# Design review: a nanobody against ribosomal protein uL14

The target is large ribosomal subunit protein uL14 from Methanosarcina acetivorans.

Target sequence: MKGMRSNIPRALNAGAQIACVDNTGAKVVEIISVKKYRGVKNRMPCAGIGDMCVVSVKKGTPEMRKQVLLAVVVRQKQEFRRPDGLHVSFEDNAMVITDEEGIPKGTDIKGPVAREVAERFPKIGTTASIIV

Starting nanobody, with each chain numbered sequentially as shown: QLQLQESGPGLVKPSETLSLTCTVSGGSISNFLYYWGWIRQPPGKGLEWIGHIFSSGYTNYNPSLENRVTISVDTSKNQFSLKLSSVTAADTAVYYCARYSVLSGSIRKLEFDYRGQGTLVTVSS

Predicted structure:
Amino acid sequence: MKGMRSNIPRALNAGAQIACVDNTGAKVVEIISVKKYRGVKNRMPCAGIGDMCVVSVKKGTPEMRKQVLLAVVVRQKQEFRRPDGLHVSFEDNAMVITDEEGIPKGTDIKGPVAREVAERFPKIGTTASIIV
Amino acid sequence: QLQLQESGPGLVKPSETLSLTCTVSGGSISNFLYYWGWIRQPPGKGLEWIGHIFSSGYTNYNPSLENRVTISVDTSKNQFSLKLSSVTAADTAVYYCARYSVLSGSIRKLEFDYRGQGTLVTVSS
Repeated sequence: MKGMRSNIPRALNAGAQIACVDNTGAKVVEIISVKKYRGVKNRMPCAGIGDMCVVSVKKGTPEMRKQVLLAVVVRQKQEFRRPDGLHVSFEDNAMVITDEEGIPKGTDIKGPVAREVAERFPKIGTTASIIV
Repeated sequence: QLQLQESGPGLVKPSETLSLTCTVSGGSISNFLYYWGWIRQPPGKGLEWIGHIFSSGYTNYNPSLENRVTISVDTSKNQFSLKLSSVTAADTAVYYCARYSVLSGSIRKLEFDYRGQGTLVTVSS
């Protein structure tokens, strides 16, 4: 198991608006850039489950709007394959706001968090109520 | 140590396009915690923000200039550039490239953490 990784398509492009599902006051964020993106020249960076992104808060409380923050993708609609042959998809795309080490800014996450995220970012895993 | 160096023609004719390149050394333009911008200072006036770009290609421009400005990034050369079209004498200024930190918590215009030495561009017939 330890040497096997999920095959995660990165379907969320820069410019995509994604639900923020923590309790920070942010409701919708826009992806600006993706950590360690190695895309084709002149192609927009893309993100999937477990990627850390620079985001802009587009909807939320007045103090949260217009902020530029870091966030991790915790759910994606695009199907991905796990090493055991299971195919997984989520009902929505979702992000949570974190610091540069992946520690959540909020204290609660609405809905499930992908197992791959909890493995990469243990503090997100401990904040999540459901890991799938 | 990070260094930013502007390069390009110092003289541009009216109605033509001003084109500048900023070369980044001592750091990577692809570092996702930073974004890169252009500012200028016309003679006898304060600093004016032109725009920013992230290594992803995501841009923000000063609304007063957005019809004429294009900022681009070339990560393979560790460079970013400015093109300002249809220039007039009012575009004569010292132009600076700059780096900004995402960790400041919001988009910044004139609060950069590093700036180049600047290059004078004169628009003259």

The structures are computed rather than measured, so read every effect on binding as a prediction.

## Y35→F and S56→T

The first candidate removes a hydroxyl in the binder's CDR1 and adds a methyl in CDR2. The starting design has no reliable placement on the target, so the old residues have no assignable contacts. Here the pair keeps predicted binding at the same poor level. The candidate also fails to settle, and the start remains the running best.

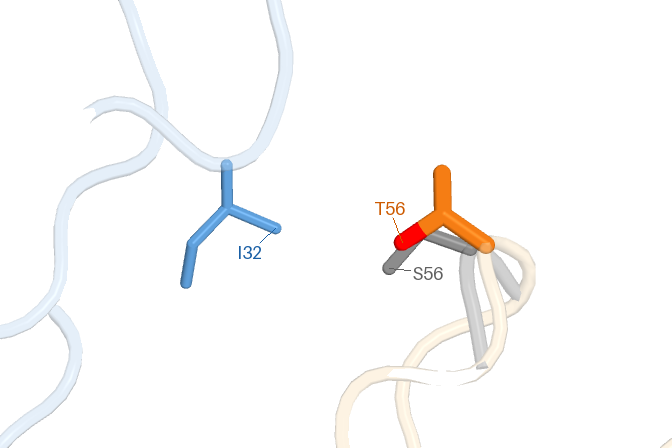
S56→T beside target I32, with the old binder overlaid on the new pose, the old side chain gray, the new one orange and the target blue. In every panel, a dashed line is a polar contact in that particular model; the text goes by what most predictions agree on, which may be fewer bonds.

## G105→P and S106→P

Two prolines replace small, flexible residues in the binder's CDR3, neither with a known partner. In the model, this variant looks like neither a better nor a worse binder than the running best. Proline restricts the backbone, but any stiffening brings no defined binding mode.

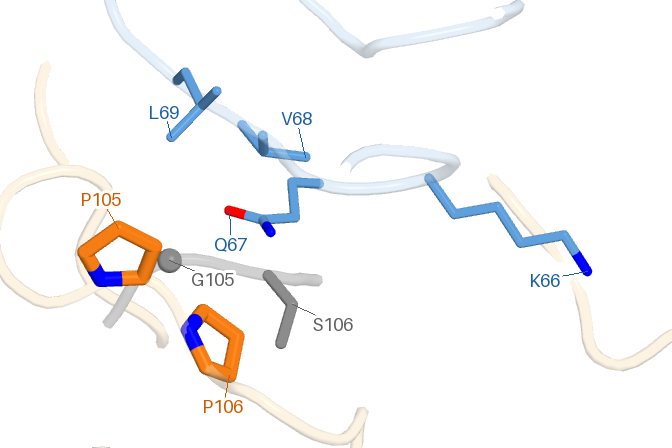
G105→P and S106→P with target K66, Q67, V68 and L69.

## K109→P and L110→D

Further along CDR3, again with no contacts to go on, the binder trades a positive charge for proline and a hydrophobic side chain for an acid. In silico, the variant's affinity is on par with the running best. Its position remains uncertain, and the pair is dropped.

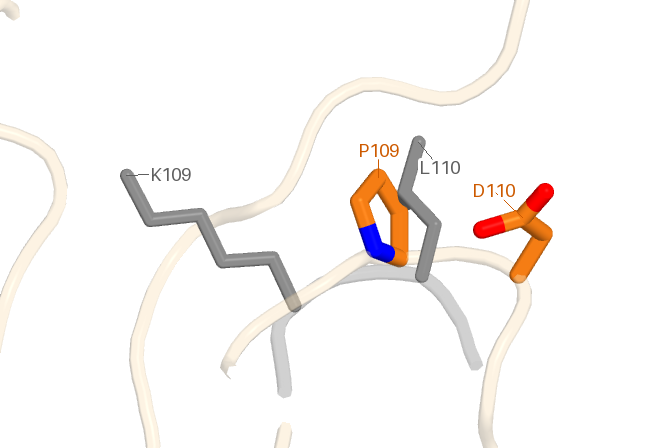
K109→P and L110→D, with the old binder overlaid on the new pose and no target residue near enough to draw.

## S101→A and S106→K

Two CDR3 serines without established partners change, one losing its hydroxyl and the other becoming long and positive. Against the target, these substitutions make for an equally poor predicted binder. No dependable interface emerges to interpret.

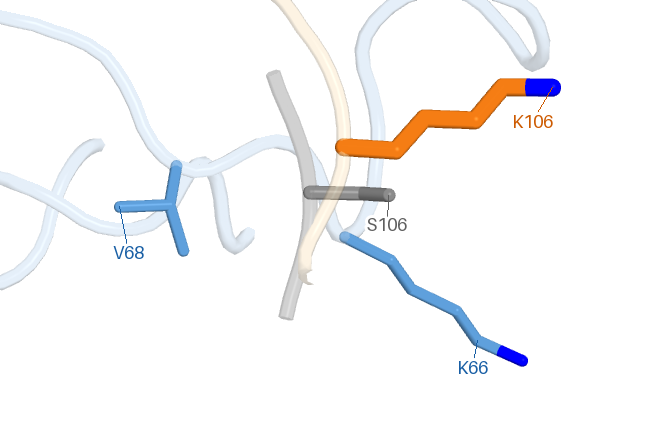
S106→K with target K66 and V68.

## S56→N and G105→P

This candidate puts an amide in CDR2 and a single proline in CDR3 of the still unplaced starting design. Here the substitutions leave computed binding as poor as before. The binder again finds no clear site, so the start is retained.

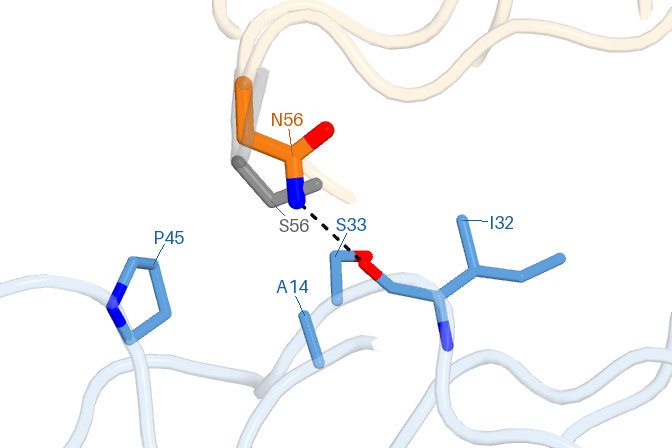
S56→N with target A14, I32, S33 and P45.

## Y35→F and R108→D

The CDR1 phenylalanine returns, now with a charge reversal in CDR3, and neither old residue has a defined contact. This variant looks like a better predicted binder than the running best, and both substitutions carry forward.

The nanobody now adopts a credible pose, although neither its F35 nor its D108 touches the target consistently. The benefit may be indirect, through loop shape or overall charge. Y35→F did not help alongside S56→T, which suggests a role for D108 without isolating it.

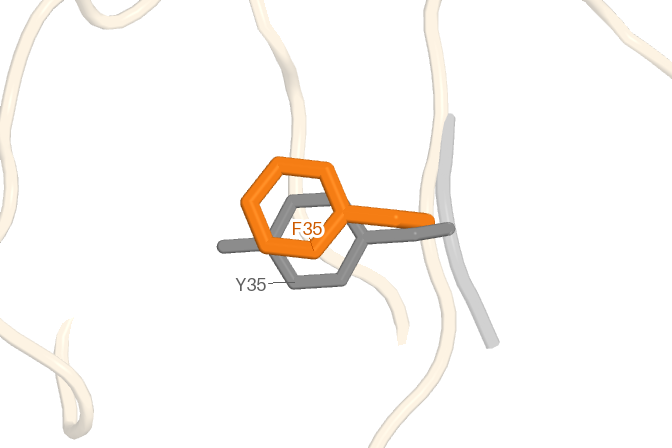
Y35→F, with no target residue close enough to show.

## Y58→I and I107→D

In CDR2, binder Y58 hydrogen-bonds to target E30 and K58 and rests against E30 and I32. In CDR3, binder I107 lies against target Q67. In silico, the variant's affinity declines relative to the running best.

The pose becomes unreliable again. Isoleucine offers neither tyrosine's flat ring nor its hydroxyl, and aspartate puts a charge where a nonpolar group sat. Either could be responsible.

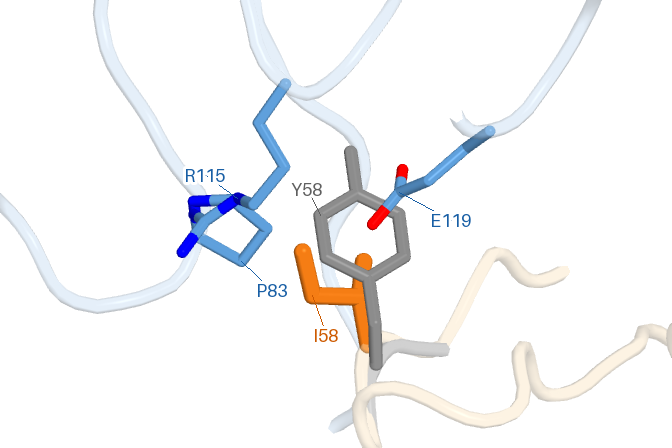
Y58→I with target P83, R115 and E119, the old binder overlaid on the new pose.

## N60→D and S101→R

Binder N60 in CDR2 and S101 in CDR3 have no persistent target contacts, and both become charged. Against the target, the pair makes for a better predicted binder and becomes the running best.

Binder R101 forms a salt bridge with target E100, while binder D60 has no stable partner. The binder's L33 shifts from target L70 to E100, and its L103 takes up contact with L70. The long arginine reaching an acid is the likeliest explanation, though the substitutions are not tested apart.

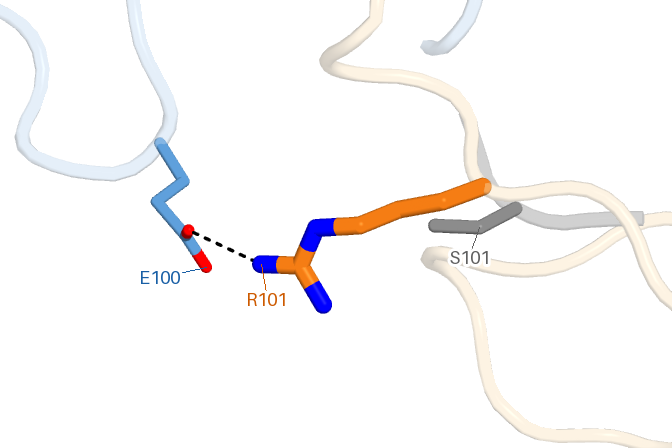
S101→R with target E100.

## I107→H and K109→P

In the binder's CDR3, I107 now only grazes target R65 and Q67, and K109 makes no lasting contact. Here the substitutions raise predicted binding, and both are kept.

Binder H107 settles against target K66, and its polar ring may suit this charged patch better than isoleucine does. Binder P109 has no regular partner, so any contribution from it probably comes through loop shape.

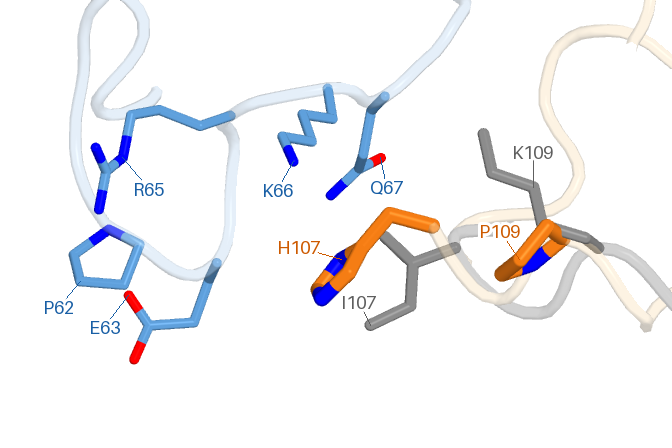
I107→H and K109→P with target P62, E63, R65, K66 and Q67.

## L33→N and V102→I

Binder L33 in CDR1 leans on target E100, while V102 in CDR3 sits on the hydrophobic strand residues V54, V68, L69 and L70 of the target. As modelled, the variant looks like a far worse binder than the running best.

Binder N33 adds a hydrogen bond to target E100, and I102 keeps the valine's partners. However, target V68 loses its backbone hydrogen bond with binder L103 and its contacts with binder F35 and F54. The extra bulk at binder position 102 may wedge the surfaces apart, at a cost that new contacts elsewhere do not repay.

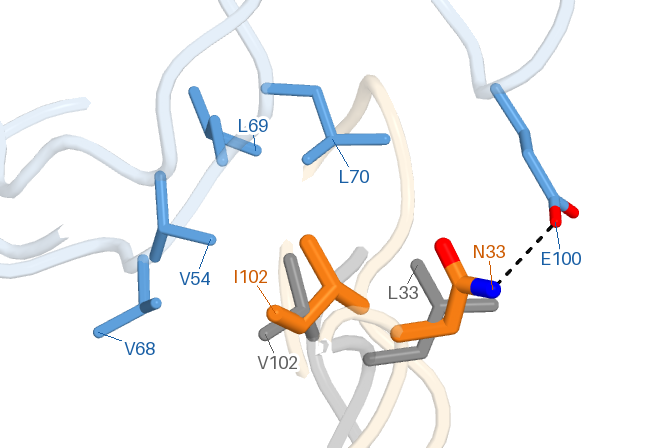
L33→N and V102→I with target V54, V68, L69, L70 and E100.

## R101→A and S106→K

This candidate moves a positive charge along CDR3. Binder R101 pairs with target E100, whereas S106 only brushes target Q67. In silico, affinity falls far below that of the running best.

Binder A101 has no stable contact, and K106 merely skims target P62, R65 and Q67. Binder F32 and F35 also lose contacts. The missing salt bridge is the probable cause, suggesting that the charge matters because of where it sits.

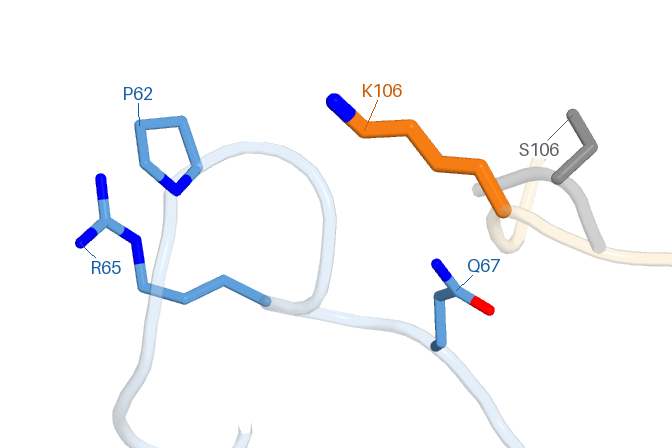
S106→K with target P62, R65 and Q67.

## S56→D and Y58→W

In the binder's CDR2, S56 hydrogen-bonds to the backbone of target I32, and Y58 lies across target E30 and I32. Against the target, these substitutions make for a much worse predicted binder.

No trustworthy pose remains to explain why. Aspartate may be repelled by target E30, or tryptophan may be too large for the tyrosine's place.

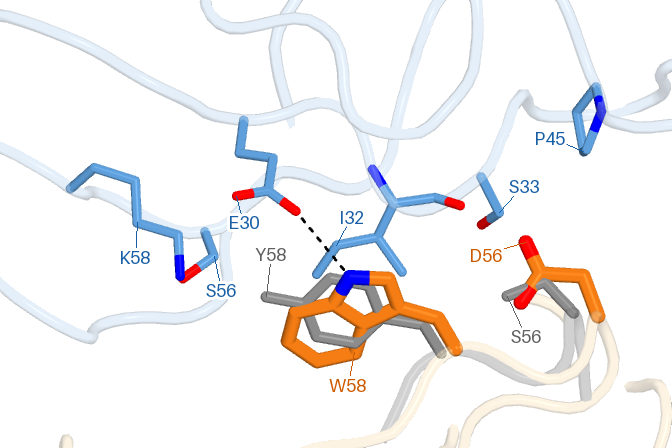
Binder S56→D and Y58→W with the target's E30, I32, S33, P45, S56 and K58.

## R101→K and G105→P

Binder R101, the partner of target E100, becomes a shorter cation, and binder G105, in glancing contact with target Q67, becomes proline. Here the pair lowers predicted binding.

Neither new residue holds a target contact. Binder H107 gains a hydrogen bond to the backbone of target E63 but leaves K66, and binder F35 leaves target V68. Lysine may lack the reach and geometry of arginine's guanidinium group, though the proline could also displace the loop.

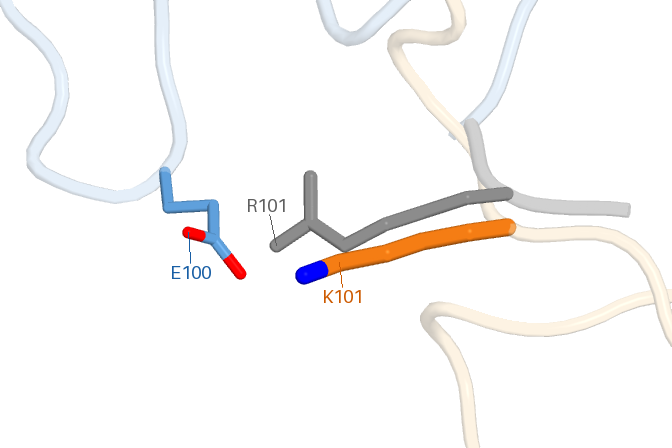
R101→K with target E100.

## L33→R and H107→T

Binder L33 touches target E100, and binder H107 rests on target K66. The variant looks like a worse binder than the running best in the prediction.

Binder R33 does form a salt bridge with target E100. Yet T107 makes only faint contact with target P62, E63, R65 and Q67, and binder F32 loses target V34, C53 and V54. The added charge pair apparently cannot make up for the lost ring packing.

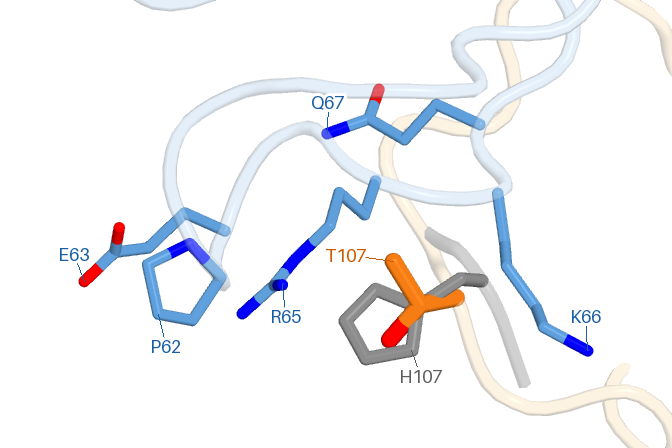
H107→T with target P62, E63, R65, K66 and Q67.

## S56→T and L103→G

Binder S56 hydrogen-bonds to the backbone of target I32. In CDR3, L103 bonds backbone to backbone with target V68 and contacts target L69, L70 and D99. In silico, the variant's affinity improves over the running best, and both substitutions carry forward.

Binder G103 gives up the leucine's packing but keeps the backbone bond, and T56 only grazes target I32 and S33. Binder H107 gains a hydrogen bond to the backbone of target E63. Glycine may let CDR3 seat more comfortably, but the contacts alone do not explain the gain.

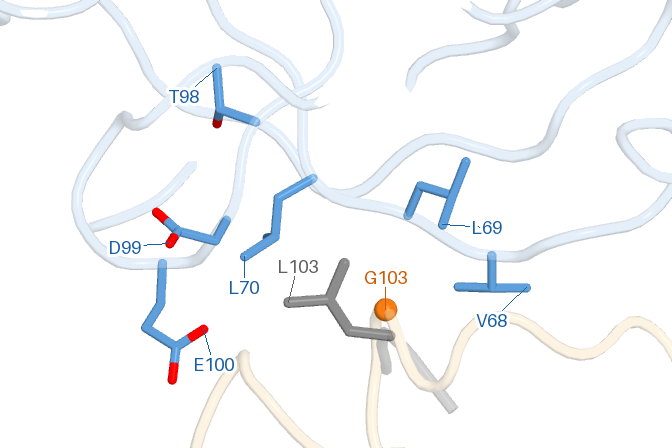
L103→G with target V68, L69, L70, T98, D99 and E100.

## G105→P and S106→P in the docked binder

The double proline returns, now replacing binder residues that both lightly touch target Q67. Against the target, it makes for a worse predicted binder.

Binder P105 has no consistent partner, while P106 meets target V68. Despite added contacts from its F32 and T56, the binder loses F35's contact with target V68 and H107's bond to target E63. This stretch of loop may need backbone angles that proline cannot adopt.

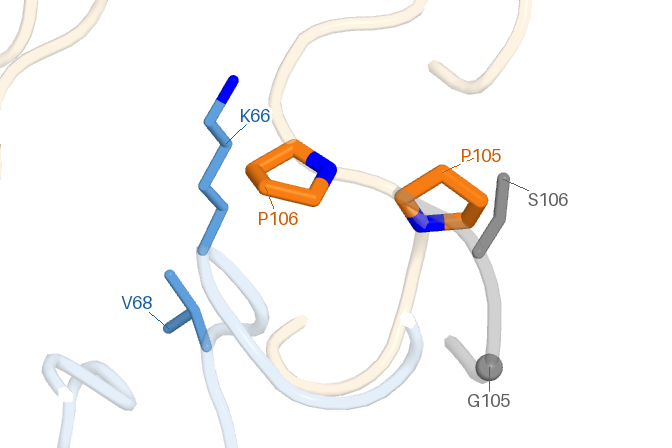
G105→P and S106→P with target K66 and V68, the old binder overlaid on the new pose.

## F32→Q and Y58→F

Binder F32 in CDR1 nestles against target K35, V54 and L70, and binder Y58 covers target E30 and I32. Here the substitutions lower expected binding.

Binder Q32 exchanges that packing for a hydrogen bond to target S33. Binder F58 keeps the tyrosine's partners and adds the target's S56 and K58. Elsewhere, binder F54 loses target V68, and H107 loses its hold on target E63 and K66. Removing a ring from the hydrophobic patch seems the likelier cost, although the lost hydroxyl cannot be excluded.

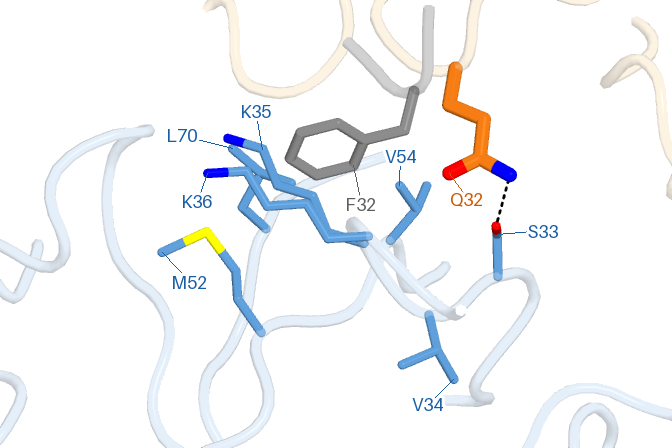
F32→Q with target S33, V34, K35, K36, M52, V54 and L70.

## F32→Q and V102→L

Binder F32 and V102 share target V54 and L70, with the valine also touching V68 and L69. In the model, this variant looks like a far worse binder than the running best.

It no longer docks reliably. Since F32→Q retains a pose alongside Y58→F, the longer leucine plausibly adds damage by fitting poorly against the target's strands.

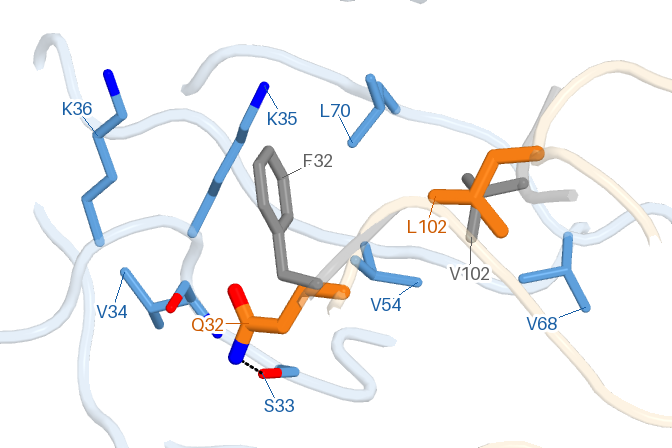
F32→Q and V102→L with target S33, V34, K35, K36, V54, V68 and L70.

## Y35→F, S56→T, N60→D, S101→R, L103→G, I107→H, R108→D and K109→P together

The best design overall is the candidate that adds S56→T and L103→G. Its predicted binding is far better than that of the start, and its interface is modelled with moderate confidence.

Final sequence: QLQLQESGPGLVKPSETLSLTCTVSGGSISNFLYFWGWIRQPPGKGLEWIGHIFSTGYTDYNPSLENRVTISVDTSKNQFSLKLSSVTAADTAVYYCARYRVGSGSHDPLEFDYRGQGTLVTVSS

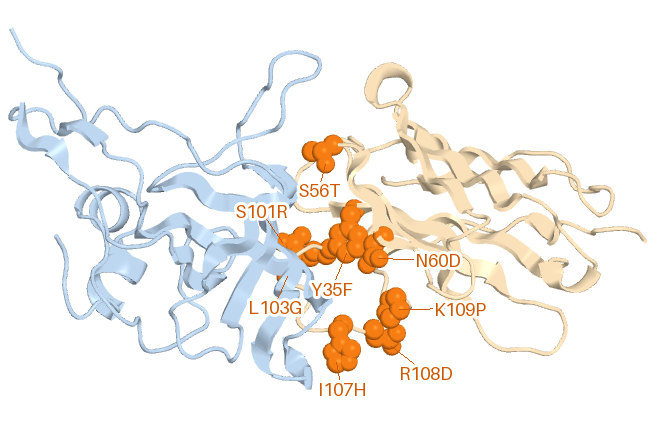
The final complex, with the target pale blue, the binder pale orange and side chains that differ from the start as orange spheres.

The predictions favor a binder that covers the target's hydrophobic strand surface at V54, V68, L69 and L70. Binder V102 supplies a compact side chain there, F32, F35 and F54 add aromatic rings, and G103 bonds to the backbone of target V68 without needing a side chain.

Around that patch, they favor arginine at binder position 101 to reach target E100, with binder L33 alongside. A tyrosine-sized ring at binder position 58 suits target E30 and I32, and histidine at 107 suits target E63 and K66.

They disfavor candidates that enlarge binder V102, make F32 or L33 polar, shorten R101, replace H107 with threonine, put isoleucine or tryptophan at 58, or introduce proline at 105. Because all substitutions come in pairs, these single-position preferences are inferences. Across candidates, the predictions favor preserving the packing around target V54 and V68 over gaining a hydrogen bond or salt bridge at its expense.